The target is a Type II toxin-antitoxin system VapC family toxin from bacteria.

Target sequence: MSLEFVLDASVTVAWLFQDETASSTDALLDELNQDGRAVVAMHWALEVSNTLLMAERRRRSSAAESAHFLGILGALPIETDQETASNAGTTALALARSHDLTLYDSAYLELAMRRNLPLATLDKDLRAAARKTGVQCLPAKL

Starting binder: MSDEEPVRKEDGRVEAEIFRSKDRILVHLVVFLERDGETRRVILPAFDLSDGKTIEEIAEIKREKLKKYDFTEEELEEIVEAIKRILR

Predicted structure:
Amino acid sequence: MSLEFVLDASVTVAWLFQDETASSTDALLDELNQDGRAVVAMHWALEVSNTLLMAERRRRSSAAESAHFLGILGALPIETDQETASNAGTTALALARSHDLTLYDSAYLELAMRRNLPLATLDKDLRAAARKTGVQCLPAKL
Amino acid sequence: MSDEEPVRKEDGRVEAEIFRSKDRILVHLVVFLERDGETRRVILPAFDLSDGKTIEEIAEIKREKLKKYDFTEEELEEIVEAIKRILR
């Protein structure tokens, strides 16, 4: 039985920037190395790429490192959902209002609800909103 | 900020890309698992080689991590030794 989950940018960038011994996200990468699959919102790629760009601009990383990491992500079983934009003004907006989330965060929650999947995120506000709506968070504990 | 080319190393089933900067030595490891004529990538989280652990300690951490994958004991030993050679 393989795990499928919604993946946000915070978990994704943790695979690059966190010390392996401190990371609670390793098990999710292990799942993707095996039979697991991830689903991401349409803006996920922009969020990850922007994080890489900002790290380069702050001279904390290089263009070569960014290119390598993006290549690694491209080799993982990550599917981009195609309905983020069409739900932005309806369900995602309502969730953002109800839970004091940014629209970008509520879109991940909307996706998890629509696909009936757990939500992988390190963002505490998003995790709290997910619990209130009955969406399982991954990792289970931070 | 240095714009150094990454150092690429490979040894058997292990590939590494090593990014050196002023403050850290970032290592990306990929280990290949061959099964039934297919090759699967096992992507490990990046780590900082300069964080004070010995190469032996790092290799043992990677051994424990890799035990959950479908490697034989012989394959694991080969991988661990390859990691040690790459990191020296």

Every structure and binding effect described here is predicted by computation, not measured.

## Round 1

The binder's P6, in strand 1, rests against the target's A64. What does P6->Q do?

Result: Predicted affinity rises, and this design becomes the incumbent. Q6 only grazes A64, but the binder's E4 now hydrogen-bonds to the target's S62 and lies against its E65, despite their matching charges. Removing the rigid proline may let this end of the chain settle onto the target.

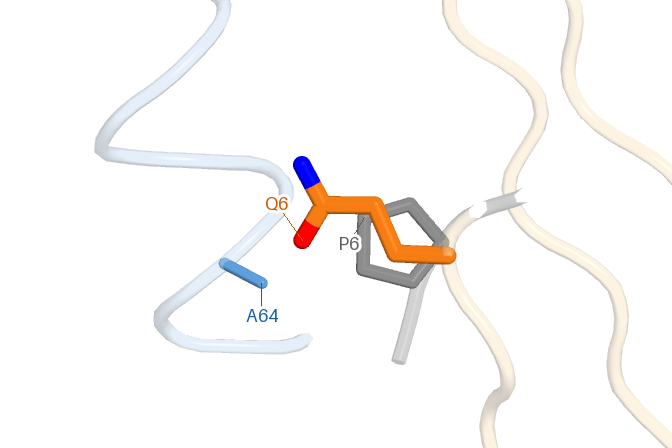
P6->Q beside the target's A64, with the old side chain gray, the new one orange and target residues blue. Only one of the repeated predictions is pictured each time, with dashes for its possible hydrogen bonds; the text goes by what most predictions agree on, which may be fewer bonds.

## Round 2

The binder's V30, in strand 3, has no lasting contact with the target. How does V30->T fare?

Result: The change is predicted to be neutral and is not kept. Threonine also stays clear of the target, and its similar shape probably disturbs little.

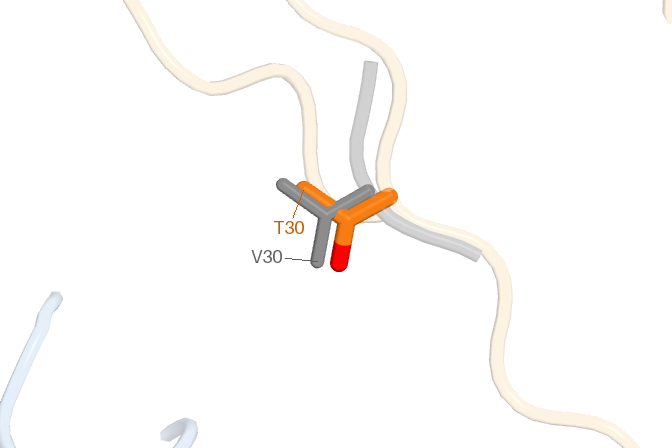
V30->T, with no target residue near enough to draw.

## Round 3

The binder's loop residue Y69 hydrogen-bonds to the target's D30 and N33 and leans on N33 and Q34. What follows from Y69->R?

Result: The binder is far less likely to bind, by the model, and Y69 stays. No reliable placement emerges for the complex. Arginine could in principle pair with D30, but probably cannot reproduce the fit of a flat ring tipped with a hydroxyl.

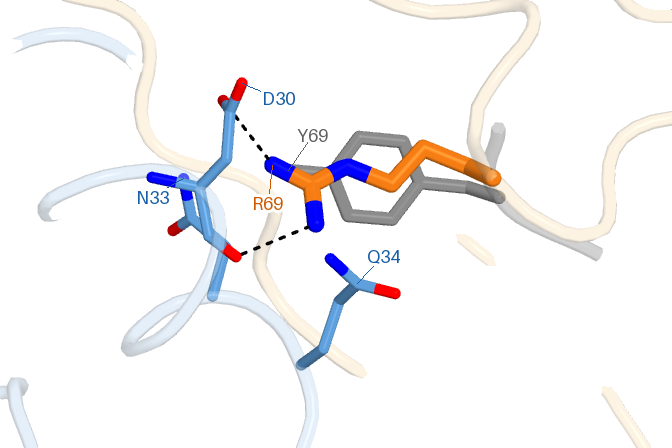
Y69->R with the target's D30, N33 and Q34.

## Round 4

In binder strand 4, R41 brushes the target's N33 and A75, while I43 nestles against I72 and L76 and makes a backbone hydrogen bond to N33. What do R41->K and I43->L do together?

Result: Predicted affinity falls sharply, so both are dropped. L43 keeps the same partners, K41 brushes only N33, and the binder's K65 gains a salt bridge to the target's D30. These small shifts do not explain the loss, and neither change can be singled out.

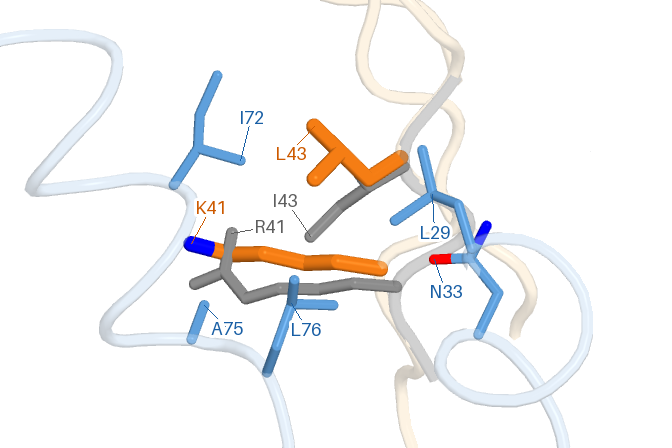
I43->L and R41->K with the target's L29, N33, I72, A75 and L76.

## Round 5

The binder's F19, in strand 2, lies across the target's A64, E65 and H68, and its R41 skims N33 and A75. What is the effect of F19->Y with R41->H?

Result: The pair is predicted to be strongly deleterious and is discarded. The model cannot place the binder with confidence. The added hydroxyl may be hard to accommodate against the target helix, but the loss of arginine could equally be responsible.

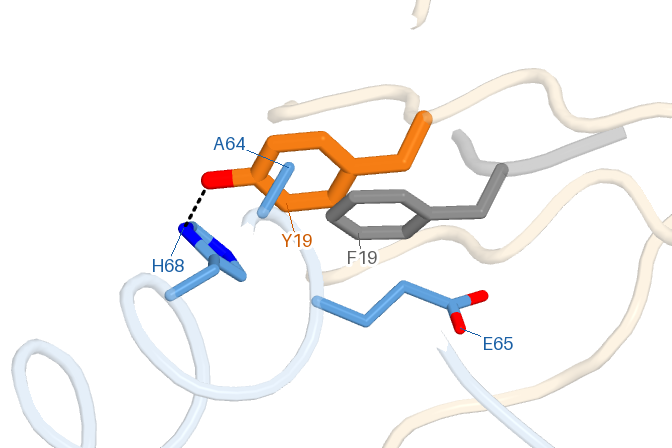
F19->Y with the target's A64, E65 and H68.

## Round 6

The binder's R40, in strand 4, forms a salt bridge with the target's D35. Its loop residue A46 shares a backbone hydrogen bond with the target's W15 and touches L16. How do R40->K and A46->P fare?

Result: Predicted affinity rises, and both join the incumbent. K40 only skims N33, Q34 and D35, while P46 loses the hydrogen bond but sits against W15 and L16. Proline may stiffen the loop and suit this hydrophobic patch, though its share of the gain is unknown.

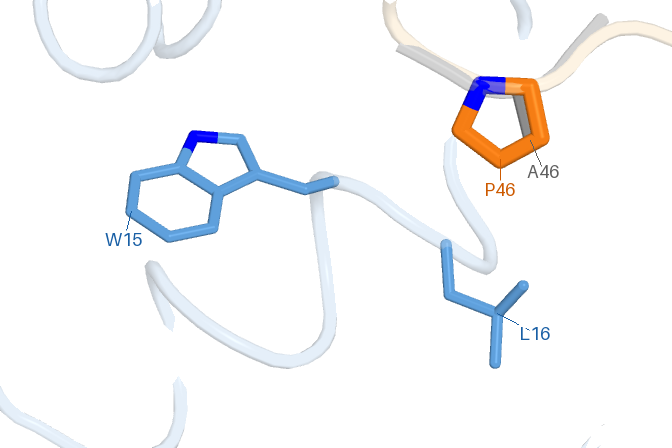
A46->P with the target's W15 and L16.

## Round 7

Neither V30 nor E77, in binder helix 2, is in regular contact with the target. What happens when V30->T is paired with E77->D?

Result: The pair is predicted to be beneficial and is carried forward. Neither new residue engages the target, so contacts offer no explanation. Since V30->T alone was neutral on an earlier incumbent, E77->D or the combination may be responsible.

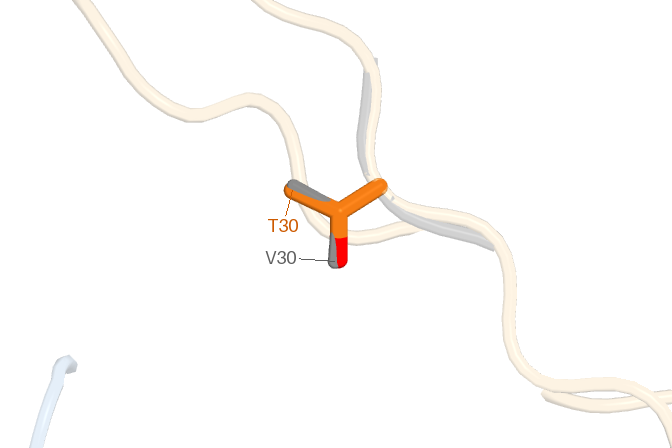
V30->T, with no target residue within drawing range.

## Round 8

The binder's E17, in strand 2, touches the target's H68, while I61, in helix 1, stays off the target. What comes of E17->V with I61->E?

Result: Predicted affinity is essentially unchanged, and the incumbent stands. V17 still touches H68, suggesting that this contact does not need an acid. E61 brings negative charge near the target's E20, with no evident net cost for the pair.

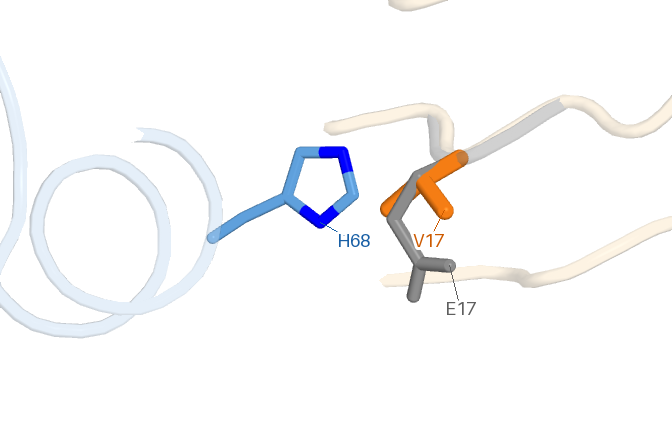
E17->V beside the target's H68.

## Round 9

The binder's F19 covers the target's A64, E65 and H68, and its Y69 hydrogen-bonds to D30 and N33. How does the design respond to F19->M and Y69->F?

Result: Binding becomes much less likely, by the model, and neither is kept. The complex has no dependable predicted arrangement. Methionine gives up a flat ring, and phenylalanine lacks tyrosine's hydrogen-bonding hydroxyl, so either or both could be at fault.

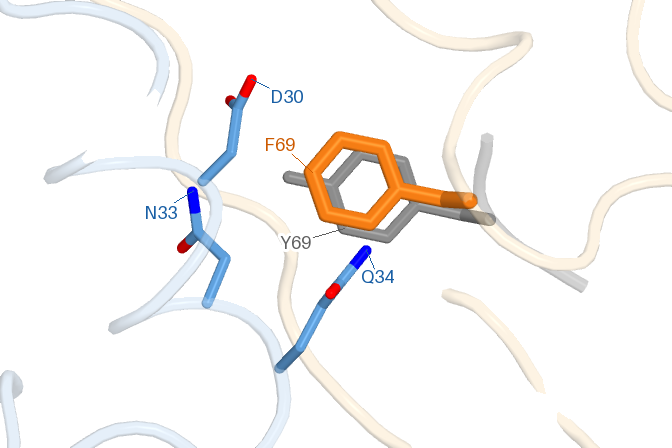
Y69->F with the target's D30, N33 and Q34.

## Round 10

The binder's loop residue P45 sits against the target's D26 and L29, and its F19 against A64, E65 and H68. What do F19->H and P45->H bring?

Result: Predicted affinity drops steeply, and the incumbent remains. H19 loses H68. H45 hydrogen-bonds to the backbone of W15 and touches W15, E20 and D26, but leaves L29. The binder's D51 also approaches the target's similarly charged D19, and E4 leaves E65. The polar histidines may be poor substitutes for nonpolar packing.

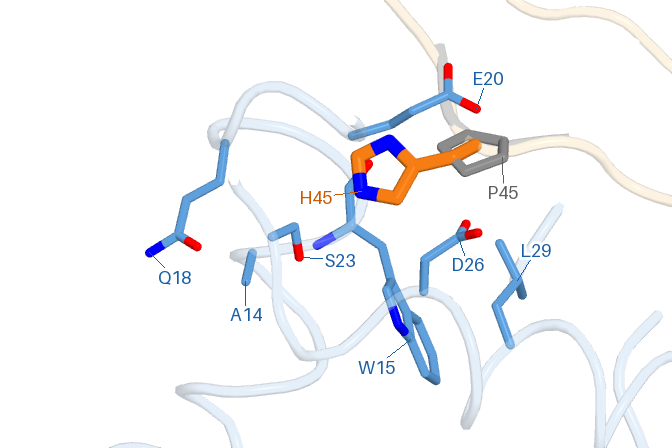
P45->H with the target's A14, W15, Q18, E20, S23, D26 and L29.

## Round 11

In the incumbent, the binder's R41 rests on the target's A75. What does R41->Y do alone?

Result: The change is predicted to be highly deleterious and is rejected. Y41 keeps the A75 contact and even hydrogen-bonds to its backbone, so contacts do not account for the fall. The large losses with lysine and histidine here, though accompanied by other changes, also fit a preference for arginine.

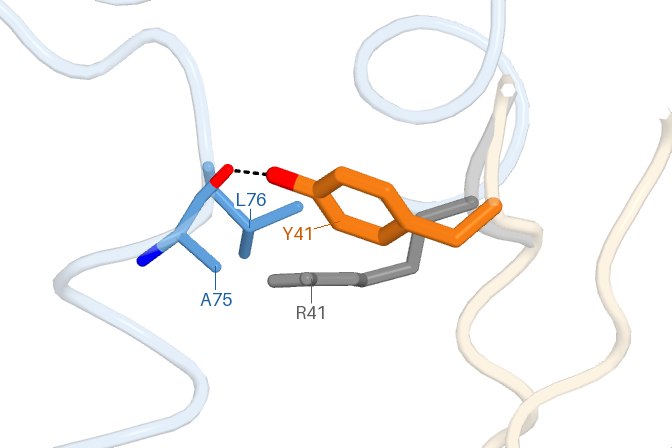
R41->Y with the target's A75 and L76.

## Round 12

The binder's H28, in strand 3, contacts the target's H68 and I72, and its P46 contacts W15 and L16. What is the outcome of H28->F with P46->V?

Result: The pair is predicted to be neutral and is set aside. F28 additionally reaches L16 and F69, but V46 only grazes W15, L16 and Q18, and the binder's P45 loses the target's L29. Better packing at one site may offset looser packing in the loop.

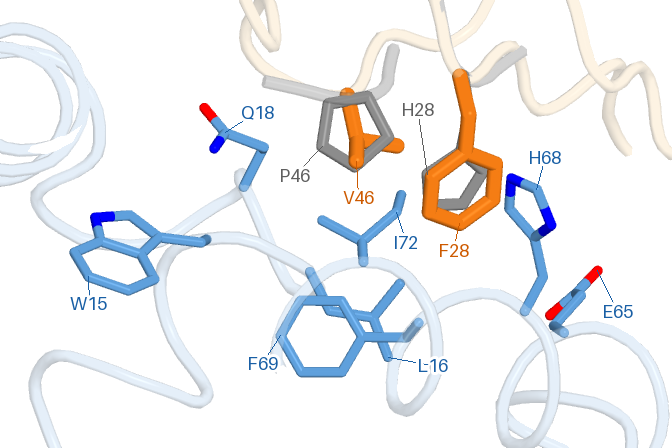
H28->F and P46->V with the target's W15, L16, Q18, E65, H68, F69 and I72.

## Round 13

The binder's H28 lies against the target's H68 and I72, while its loop residue K53 makes no sustained contact. How do H28->L and K53->H fare?

Result: Predicted affinity falls a long way, and both are dropped. L28 keeps the same partners, H53 stays off the target, and the binder's E4 no longer rests on E65. Position 28 may need a ring, but an effect of K53->H cannot be excluded.

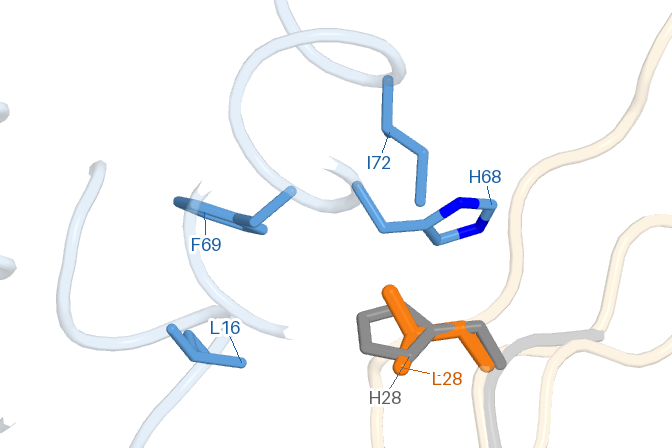
H28->L with the target's L16, H68, F69 and I72.

## Round 14

The binder's L26, in strand 3, leans on the target's E65, and K65, in binder helix 1, just reaches the target's D26. What follows from L26->D and K65->A?

Result: The design is about as likely to bind, by the model, so the incumbent holds. The binder's D26 forms a salt bridge with the target's R60 but sits against the negative E65, while A65 is out of contact. The binder's H28 gains a hydrogen bond to E65, its R24 meets the likewise positive R60, and E4 loses S62 and E65. Gains and losses may cancel.

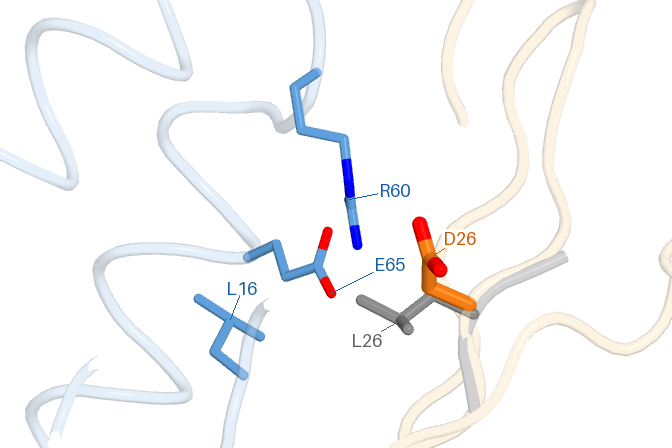
L26->D with the target's L16, R60 and E65.

## Round 15

The binder's R24, in strand 3, hydrogen-bonds to the backbone of the target's R60 and forms a salt bridge with E65. What does R24->F do?

Result: Predicted affinity falls, and R24 is retained. F24 lies along the target's R60, S61 and S62. The binder's L26 gains S61 and H28 hydrogen-bonds to E65, but E4 loses S62 and E65. The added packing probably cannot replace arginine's polar bonds.

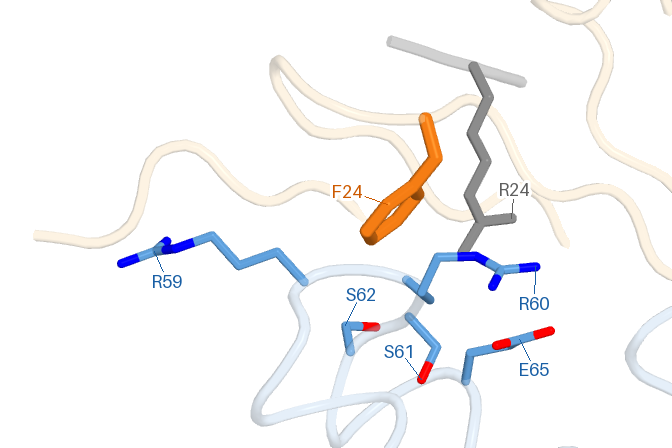
R24->F with the target's R59, R60, S61, S62 and E65.

## Round 16

The binder's H28 touches the target's H68 and I72, and L44, in strand 4, grazes L29. What happens with H28->F and L44->M?

Result: The pair is predicted to be beneficial and becomes the incumbent. F28 contacts L16, H68, F69 and I72, while M44 still only grazes L29. A nonpolar ring plausibly fills this largely hydrophobic patch better, although H28->F was never tried alone.

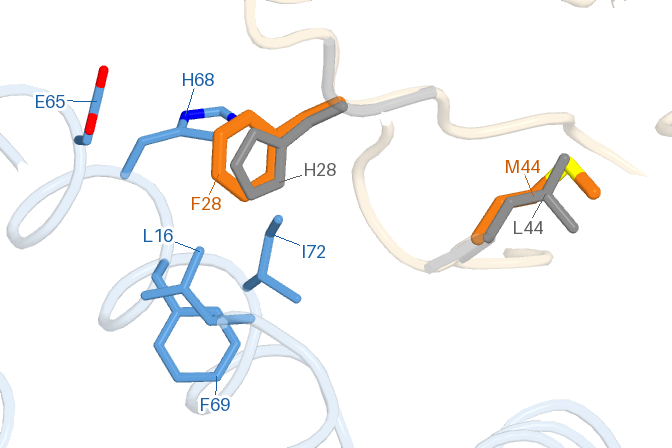
H28->F and L44->M with the target's L16, E65, H68, F69 and I72.

## The overall design

The best design carries P6->Q, H28->F, V30->T, R40->K, L44->M, A46->P and E77->D. Its predicted affinity is far above that of the start, and its interface is modelled with confidence.

Final binder: MSDEEQVRKEDGRVEAEIFRSKDRILVFLTVFLERDGETKRVIMPPFDLSDGKTIEEIAEIKREKLKKYDFTEEELDEIVEAIKRILR

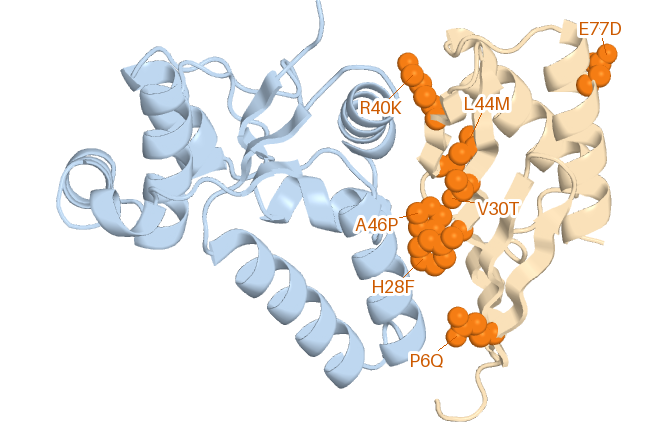
The whole final complex, with the target pale blue, the binder pale orange and the changed side chains as orange spheres.

The predictions favor nonpolar cover for the target's hydrophobic surface: binder F19 over A64, E65 and H68, F28 among L16, H68, F69 and I72, I43 on I72 and L76, and P45 and P46 against L29 and L16. This evidence comes from paired changes, so individual requirements remain uncertain.

Single changes support binder Y69 for hydrogen bonds to D30 and N33, R41 beside A75, R24 for E65 and the R60 backbone, and glutamine over proline at position 6. In the final model, the binder's K40, K65 and K68 also pair with the target's acidic D35, D26 and D30, respectively, though K65 and binder positions 17, 26 and 61 appear tolerant of change.

The predictions argue against replacing the binder's F19, R41 or Y69, even with similar residues, and against trading R24's polar bonds for aromatic packing.